The starting design was a nanobody set against the helices of protein-L-isoaspartate O-methyltransferase from Hyphomicrobiales. Nothing was tested at the bench: all structures and effects on binding were computed.

Target: MTPDPDRERLAEFLVRLRGEPHLAPAVFNAVESVPRRLFLPAGIDDPYEDRTAPIACGETMPGALAAVRIVAALEPEPEQRILEIGTGSGYVTALLARIVGHVTTFERYRRLLKAAAQRFRDLGISNVTPIFEDGRDGFASGSPYHRIVIHTAFPAPPKQFLEQLGVHASLICAIGPGDGEQMLVRLRKVGSRFEREDLGPVRYQPIAFGKADVL

Starting nanobody: EVQLLESGGGEVQPGGSLRLSCAASGFTISDWITSWYRQAPGKQREWVSVIFFLGLTAYAESVKGRFTISRDNAKNTLYLQMSSLRAEDTAVYYCAKFPFGSSIKSGSAFGYWGQGTLVTVKP

Predicted starting complex, target first:
Amino acid sequence: MTPDPDRERLAEFLVRLRGEPHLAPAVFNAVESVPRRLFLPAGIDDPYEDRTAPIACGETMPGALAAVRIVAALEPEPEQRILEIGTGSGYVTALLARIVGHVTTFERYRRLLKAAAQRFRDLGISNVTPIFEDGRDGFASGSPYHRIVIHTAFPAPPKQFLEQLGVHASLICAIGPGDGEQMLVRLRKVGSRFEREDLGPVRYQPIAFGKADVL
Amino acid sequence: EVQLLESGGGEVQPGGSLRLSCAASGFTISDWITSWYRQAPGKQREWVSVIFFLGLTAYAESVKGRFTISRDNAKNTLYLQMSSLRAEDTAVYYCAKFPFGSSIKSGSAFGYWGQGTLVTVKP
């Protein structure tokens, strides 16, 4: 029997992940159960290379290791409720959905959200609520959330999202100038205040308002 | 109590085959990532093979194509089928349970190891 190259690449990626600090077993299981190629455009040779990939609507998705590091930094646990802003291809969404109780995810491009939703159906993922909106004000009717992940940049910590965090909750977003390099941060709720941990530099787009007019 | 018991080692001619077994007790092997390691005389213990939670497998380059890891969940047992054995495969073979739920400290691995089983490939 000839091995499937994508399965071999996945196995090698999982072996590399053993070297990542503080990676929970649930993350390994999520990665094993979510074939990354389903979320990539045609023509990608190795889906588990750690580099940014283009997707529809002029958007991009993180490399494989970058995506896993975001998921791990959220410290996802069973039964948690997560708000995600920027569904993109849906890969991070799918990884989270394999671990937590529920993911509410916002995407301002209809084409991206429709494609992601189909991938969730194809993978038998039933615990994701995709919402076609810009997500700039969060989703109060679904609050509070254990985790919030925002794939856009803000000039300062986004108060509207922080107010939707529950007990022992945290938020990941990029803070910095809209046209430059930002810092990806985790803001962890500690009593009535938030502790900030810097996770590394990123170049995210600033949050955009309104639904996008894309075919 | 978590225990791992390797067996199936022995002497074999070059090109021969052996099947190693690792009987697990105190945990369910299908709920964990489990691995084979080996240690040749005078060398550090090295990774050989791993089987992940959903059954995906991976191998060190030196054994790829010659060794096959598997498990039997009903017997709670991990296996290593070795073929095309070479002199450099001579080692004590260990099975190991990958630690979950805590950090792996730099320079050490937390987990459970078996006692090992000796494989000798004759010149």

Residues are numbered sequentially along each chain, not by an antibody scheme. The binder's CDR2 loop supplied much of the interface. Its backbone from Phe53 to Leu56 hydrogen-bonded to target Glu32, while its Phe52 lay against target Leu14 and Val15. From CDR3, Phe98 met target Arg18 and Phe100 met target Pro25. Each step was compared with the reference, the best design up to that point.

## Step 1: Position 56

Phenylalanine was put in place of Leu56, which touched target Arg7, Leu10, Ala11 and Glu32. The calculation strongly disfavored it. No reliable pose emerged, suggesting that the ring was too bulky for this site.

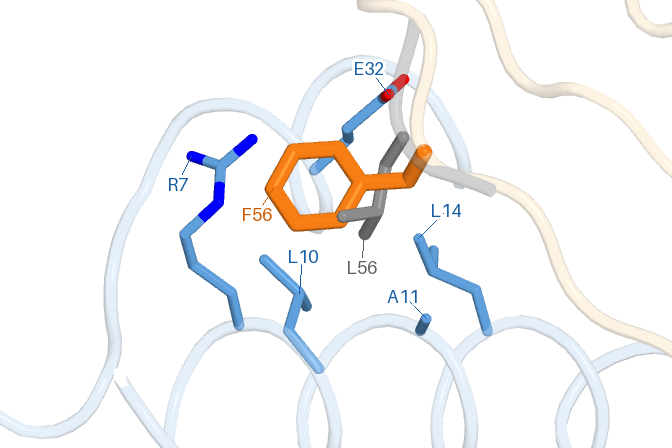
Phenylalanine (orange) in place of Leu56 (gray), with target Arg7, Leu10, Ala11, Leu14 and Glu32 (blue). These views use one predicted model apiece and draw its polar contacts as dashes; the text goes by what most predictions agree on, which may be fewer bonds.

## Step 2: Position 103

Glutamine was tried in place of CDR3's Ser103, which grazed target His22. Predicted affinity was higher, and the variant became the reference. Gln103 made no lasting target contact, so the contacts left the gain unexplained.

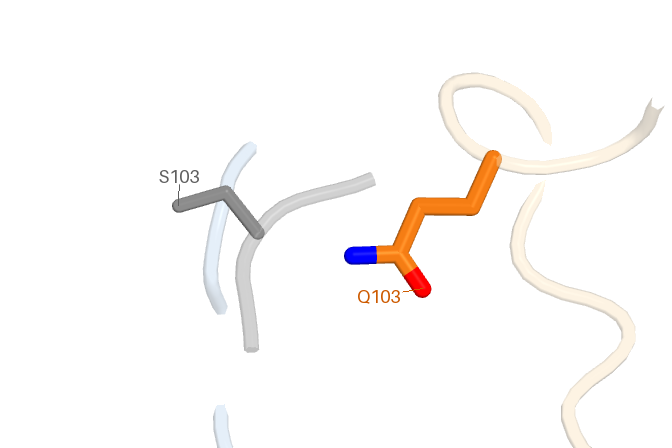
Glutamine in place of Ser103, with the old binder overlaid on the new pose.

## Step 3: Positions 56 and 104

This step combined isoleucine in place of Leu56, still against the target helices, with alanine in place of Ile104, which had no persistent target contact. The pair gave a predicted gain and was carried forward. Ile56 touched target Leu10, Ala11 and Glu32, and reached Leu14 instead of Arg7. Ala104 brushed target His22, which binder Lys105 now also contacted. Isoleucine's branching may have fitted better, but neither mutation could be credited alone.

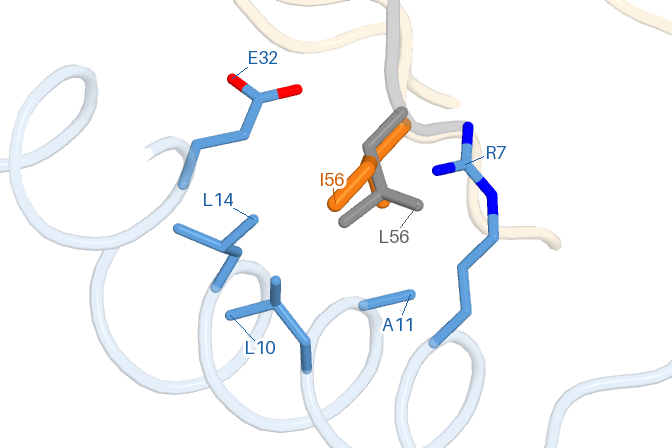
Isoleucine in place of Leu56, with target Arg7, Leu10, Ala11, Leu14 and Glu32.

## Step 4: Position 56

Tryptophan went in place of Ile56, which sat among target Leu10, Ala11, Leu14 and Glu32. A large predicted loss followed. As with phenylalanine, the binder could not be placed reliably, so the site appeared to suit aliphatic side chains over bulky rings.

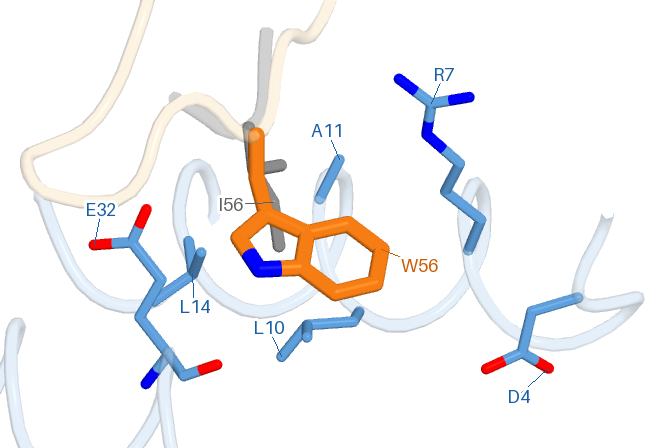
Tryptophan in place of Ile56, with target Asp4, Arg7, Leu10, Ala11, Leu14 and Glu32.

## Step 5: Position 52

Histidine was put in place of Phe52, then touching target Leu14, Val15, Arg18 and Phe28. This was predicted to weaken binding greatly. The pose became uncertain, probably because a smaller, polar ring matched this largely hydrophobic patch poorly.

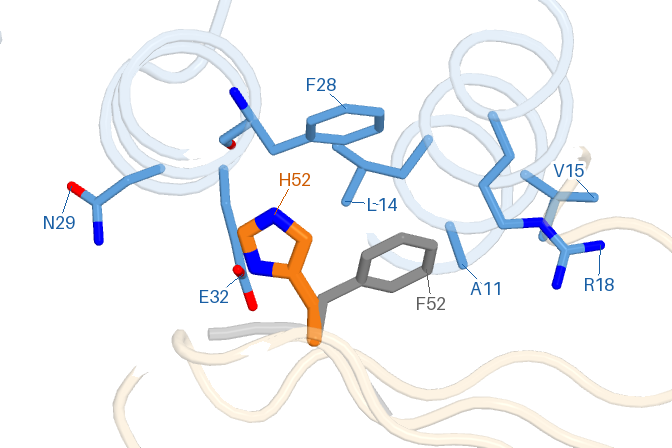
Histidine in place of Phe52, overlaid on the earlier pose, near target Leu14, Val15, Arg18 and Phe28.

## Step 6: Position 54

Serine was tried in place of Leu54, which rested against target Glu32 and Ser33. Predicted affinity was much lower, and no dependable pose was found. Leucine may have shielded the backbone hydrogen bonds to target Glu32 from water, as a small polar group could not.

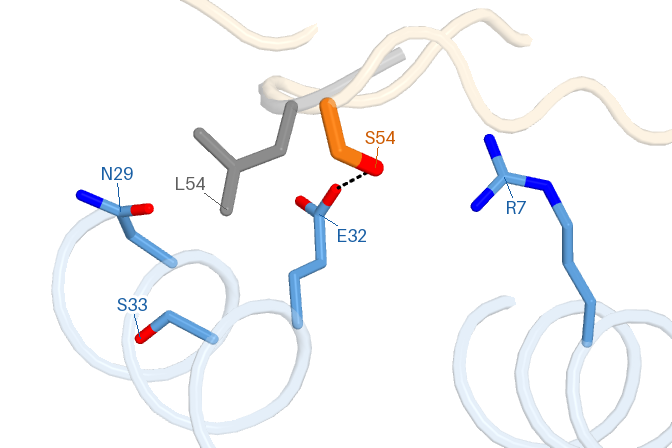
Serine in place of Leu54, with target Arg7, Asn29, Glu32 and Ser33.

## Step 7: Position 98

Tryptophan went in place of Phe98, which lay against target Arg18 and Phe28. The calculation strongly favored it, making this the new reference. Trp98 kept both contacts and added target Val15. Binder Phe100 and Ala104 now met target Arg18, and Gly101 hydrogen-bonded to it, backbone to backbone. Some contacts lapsed, including that of Lys105 with target His22. The larger ring probably filled the site better and settled CDR3 around the arginine.

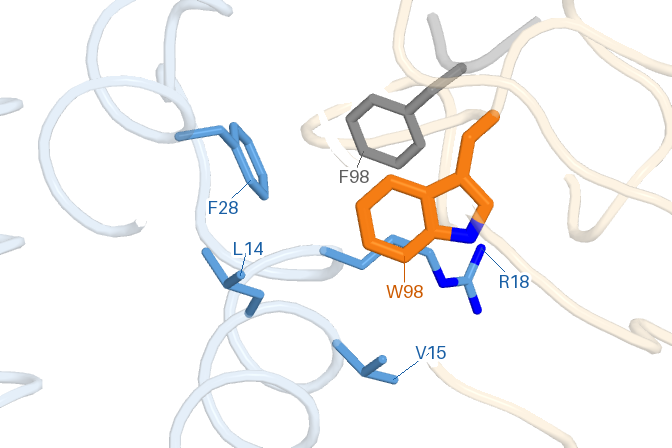
Tryptophan in place of Phe98, with target Leu14, Val15, Arg18 and Phe28.

## Step 8: Position 100

Glutamine was put in place of Phe100, which spanned target Arg18, Pro25 and Phe28. The predicted loss was large. Gln100 held no stable target contact, Trp98 lost target Val15, and Gly101 and Ala104 released target Arg18, although binder Tyr37 gained a hydrogen bond to it. The hydrophobic ring had apparently anchored the surrounding loop.

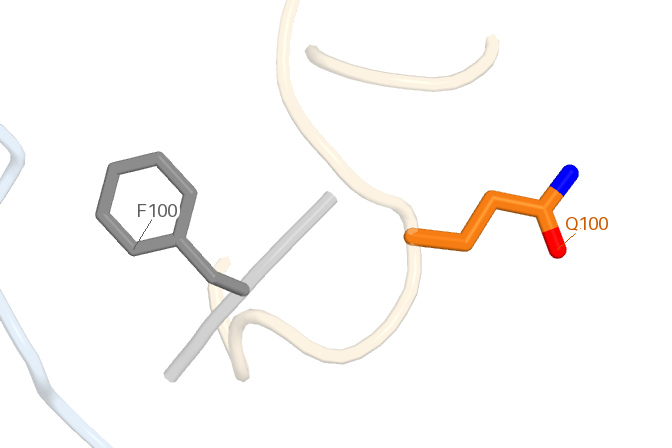
Glutamine in place of Phe100, with the old binder overlaid on the new pose.

## Step 9: Position 52

Serine was tried in place of Phe52, now against target Leu14, Val15 and Phe28. It was heavily disfavored by the calculation and yielded no trustworthy pose. Together with histidine, it pointed to a need for a large nonpolar side chain here.

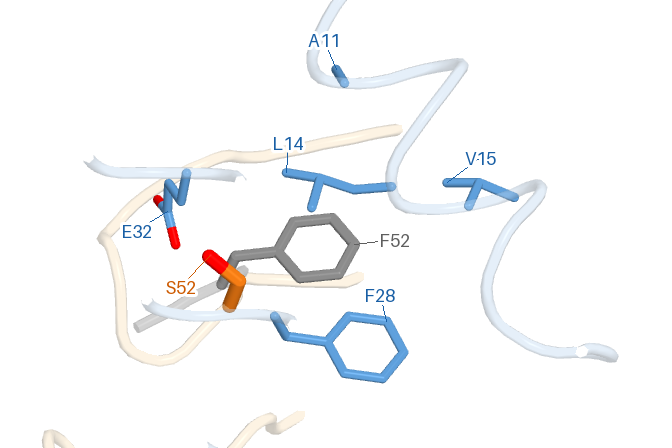
Serine in place of Phe52, overlaid on the earlier pose, near target Leu14, Val15 and Phe28.

## Step 10: Position 99

Glutamate went in place of Pro99, which only skimmed target Arg18. Predicted affinity was far lower. Glu99 touched the arginine just as lightly, forming no salt bridge, and the contacts offered no explanation.

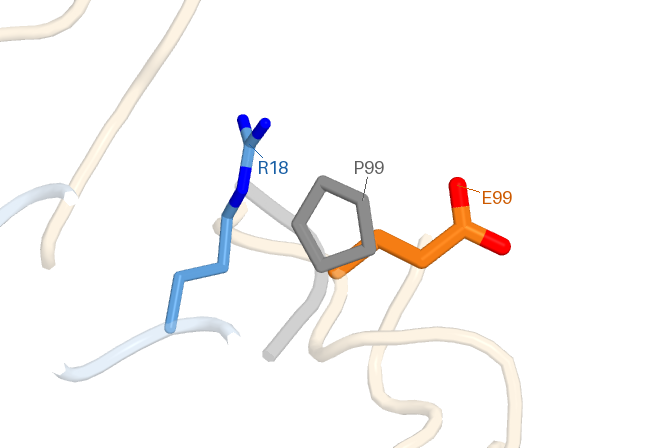
Glutamate in place of Pro99, with target Arg18.

## Step 11: Position 53

Glutamine was put in place of Phe53, which covered target Pro25, Phe28 and Asn29. Predicted affinity was about the same, and the reference stood. Gln53 lost target Phe28 but kept the other contacts and hydrogen-bonded to the backbone of target Pro25. That bond, with new packing by binder Leu54 and Phe100, may have offset the missing ring.

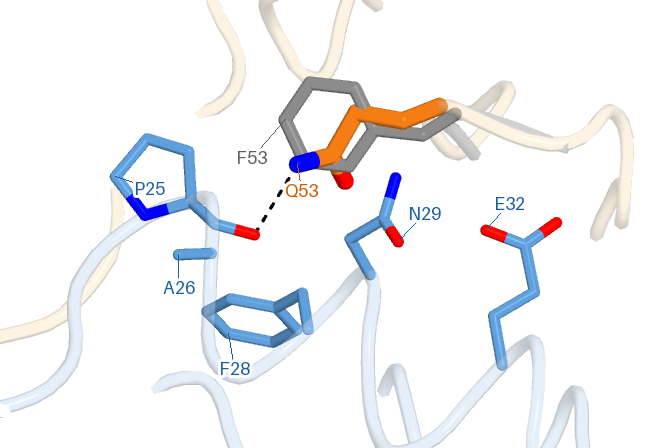
Glutamine in place of Phe53, with target Pro25, Ala26, Phe28, Asn29 and Glu32.

## Step 12: Position 99

Leucine was tried in place of Pro99, at the fringe of target Arg18. The calculation showed no clear preference, so proline stayed. Leu99 was equally peripheral; Phe100 gained target Leu23 and Ala24, while Phe52 lost target Val15 and Phe53 lost target Phe28. Glutamate's penalty therefore probably reflected its charge more than the removal of proline.

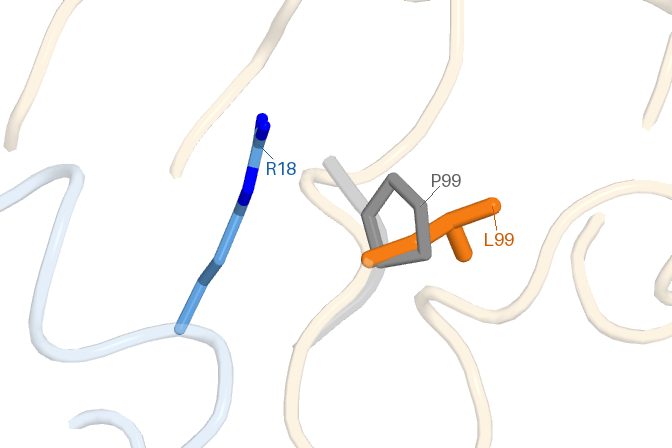
Leucine in place of Pro99, with target Arg18.

## Step 13: Position 58

Tyrosine went in place of Ala58, which lightly touched target Ala11 and Val15. The mutation was predicted to weaken binding sharply. Tyr58 pressed against target Ala11, Glu12 and Val15, but binder Trp47 lost target Val15 and Ile56 lost target Arg7. The added bulk may have displaced its neighbors.

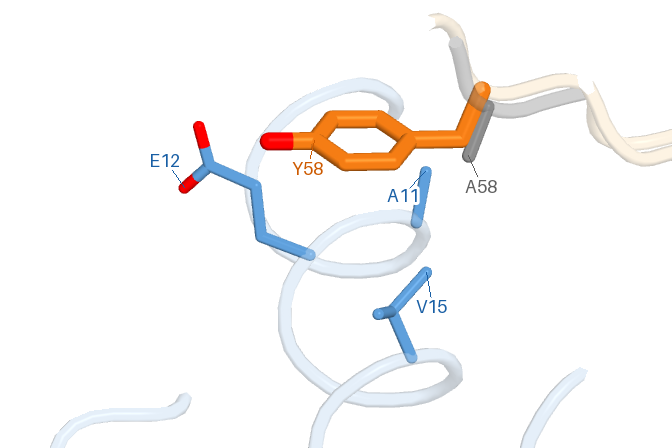
Tyrosine in place of Ala58, with target Ala11, Glu12 and Val15.

## Step 14: Positions 54 and 55

This step paired glycine in place of Leu54 with tyrosine in place of Gly55, where the backbone bonded to target Glu32. The result was a predicted loss. Both hydrogen bonds survived, but leucine's packing against target Glu32 and Ser33 vanished. That was a plausible cause, though tyrosine's share could not be separated.

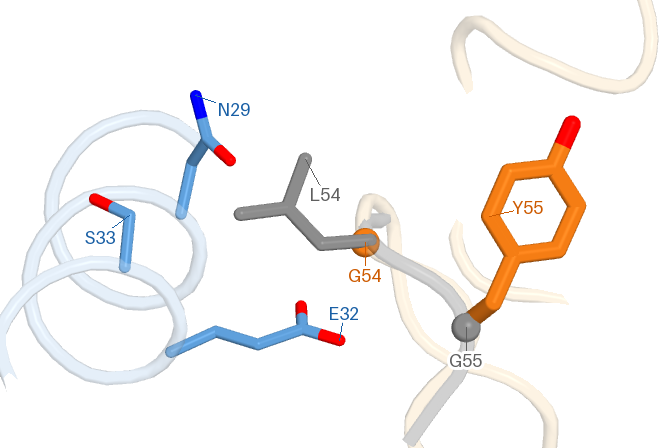
Glycine in place of Leu54 and tyrosine in place of Gly55, with target Asn29, Glu32 and Ser33.

## Step 15: Positions 55 and 101

Alanine was put in place of Gly55 and leucine in place of Gly101, whose backbones bonded to target Glu32 and Arg18, respectively. The pair was strongly disfavored by the calculation. Ala55 kept its bond, whereas Leu101 had no lasting target contact and Phe100 lost target Arg18 and Pro25. A disturbed CDR3 seemed the likelier cause, but neither mutation was tried alone.

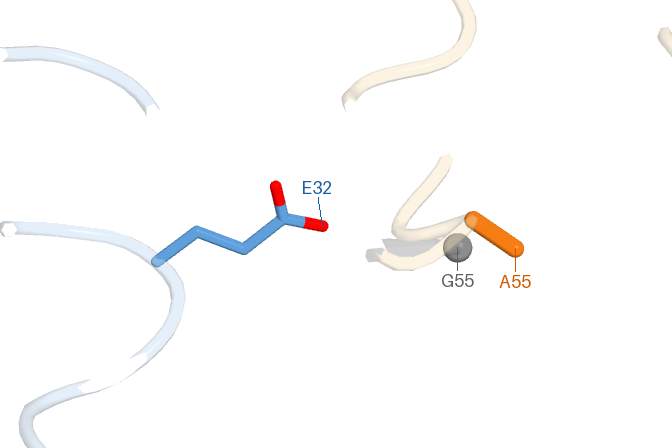
Alanine in place of Gly55, with target Glu32.

## Step 16: Positions 100 and 104

Isoleucine went in place of Phe100, which touched target Arg18, Pro25 and Phe28, and valine in place of Ala104, which touched the same arginine. Predicted affinity was lower. Val104 kept its contact, while Ile100 exchanged target Arg18 for Ala24. Isoleucine may have lacked the ring's reach, although valine could also have contributed.

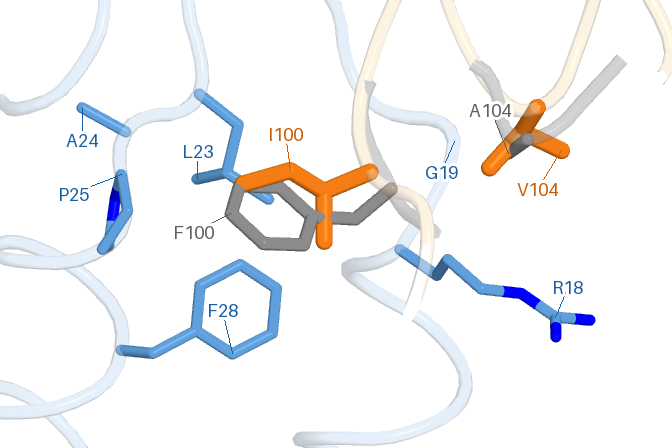
Isoleucine in place of Phe100 and valine in place of Ala104, near target Arg18, Ala24, Pro25 and Phe28.

## The resulting design

The best design was the reference set in step 7, carrying Ile56, Trp98, Gln103 and Ala104. Its modelled interface was confident, and its predicted affinity was much higher than at the start.

Final nanobody: EVQLLESGGGEVQPGGSLRLSCAASGFTISDWITSWYRQAPGKQREWVSVIFFLGITAYAESVKGRFTISRDNAKNTLYLQMSSLRAEDTAVYYCAKWPFGSQAKSGSAFGYWGQGTLVTVKP

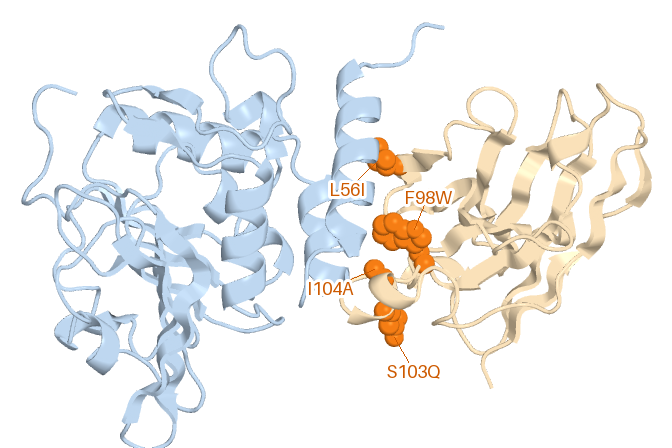
The final complex, with the target pale blue, the binder pale orange and the mutated side chains as orange spheres.

Against this target, the predictions favored a binder that combined hydrophobic packing with backbone hydrogen bonds. In CDR2, that meant a nonpolar ring at 52, leucine at 54 and a branched aliphatic side chain at 56, with the backbone of 53 to 56 holding target Glu32. In CDR3, it meant tryptophan at 98 and phenylalanine at 100 against target Arg18 and Phe28, with Gly101 bonded to the arginine's backbone.

Binder position 53 tolerated glutamine, and 99 tolerated leucine. The predictions argued against polar side chains at 52, 54 and 100, bulky rings at 56 and 58, and glutamate at 99. They also leaned toward keeping Gly55 and Gly101, although that evidence came only from paired mutations.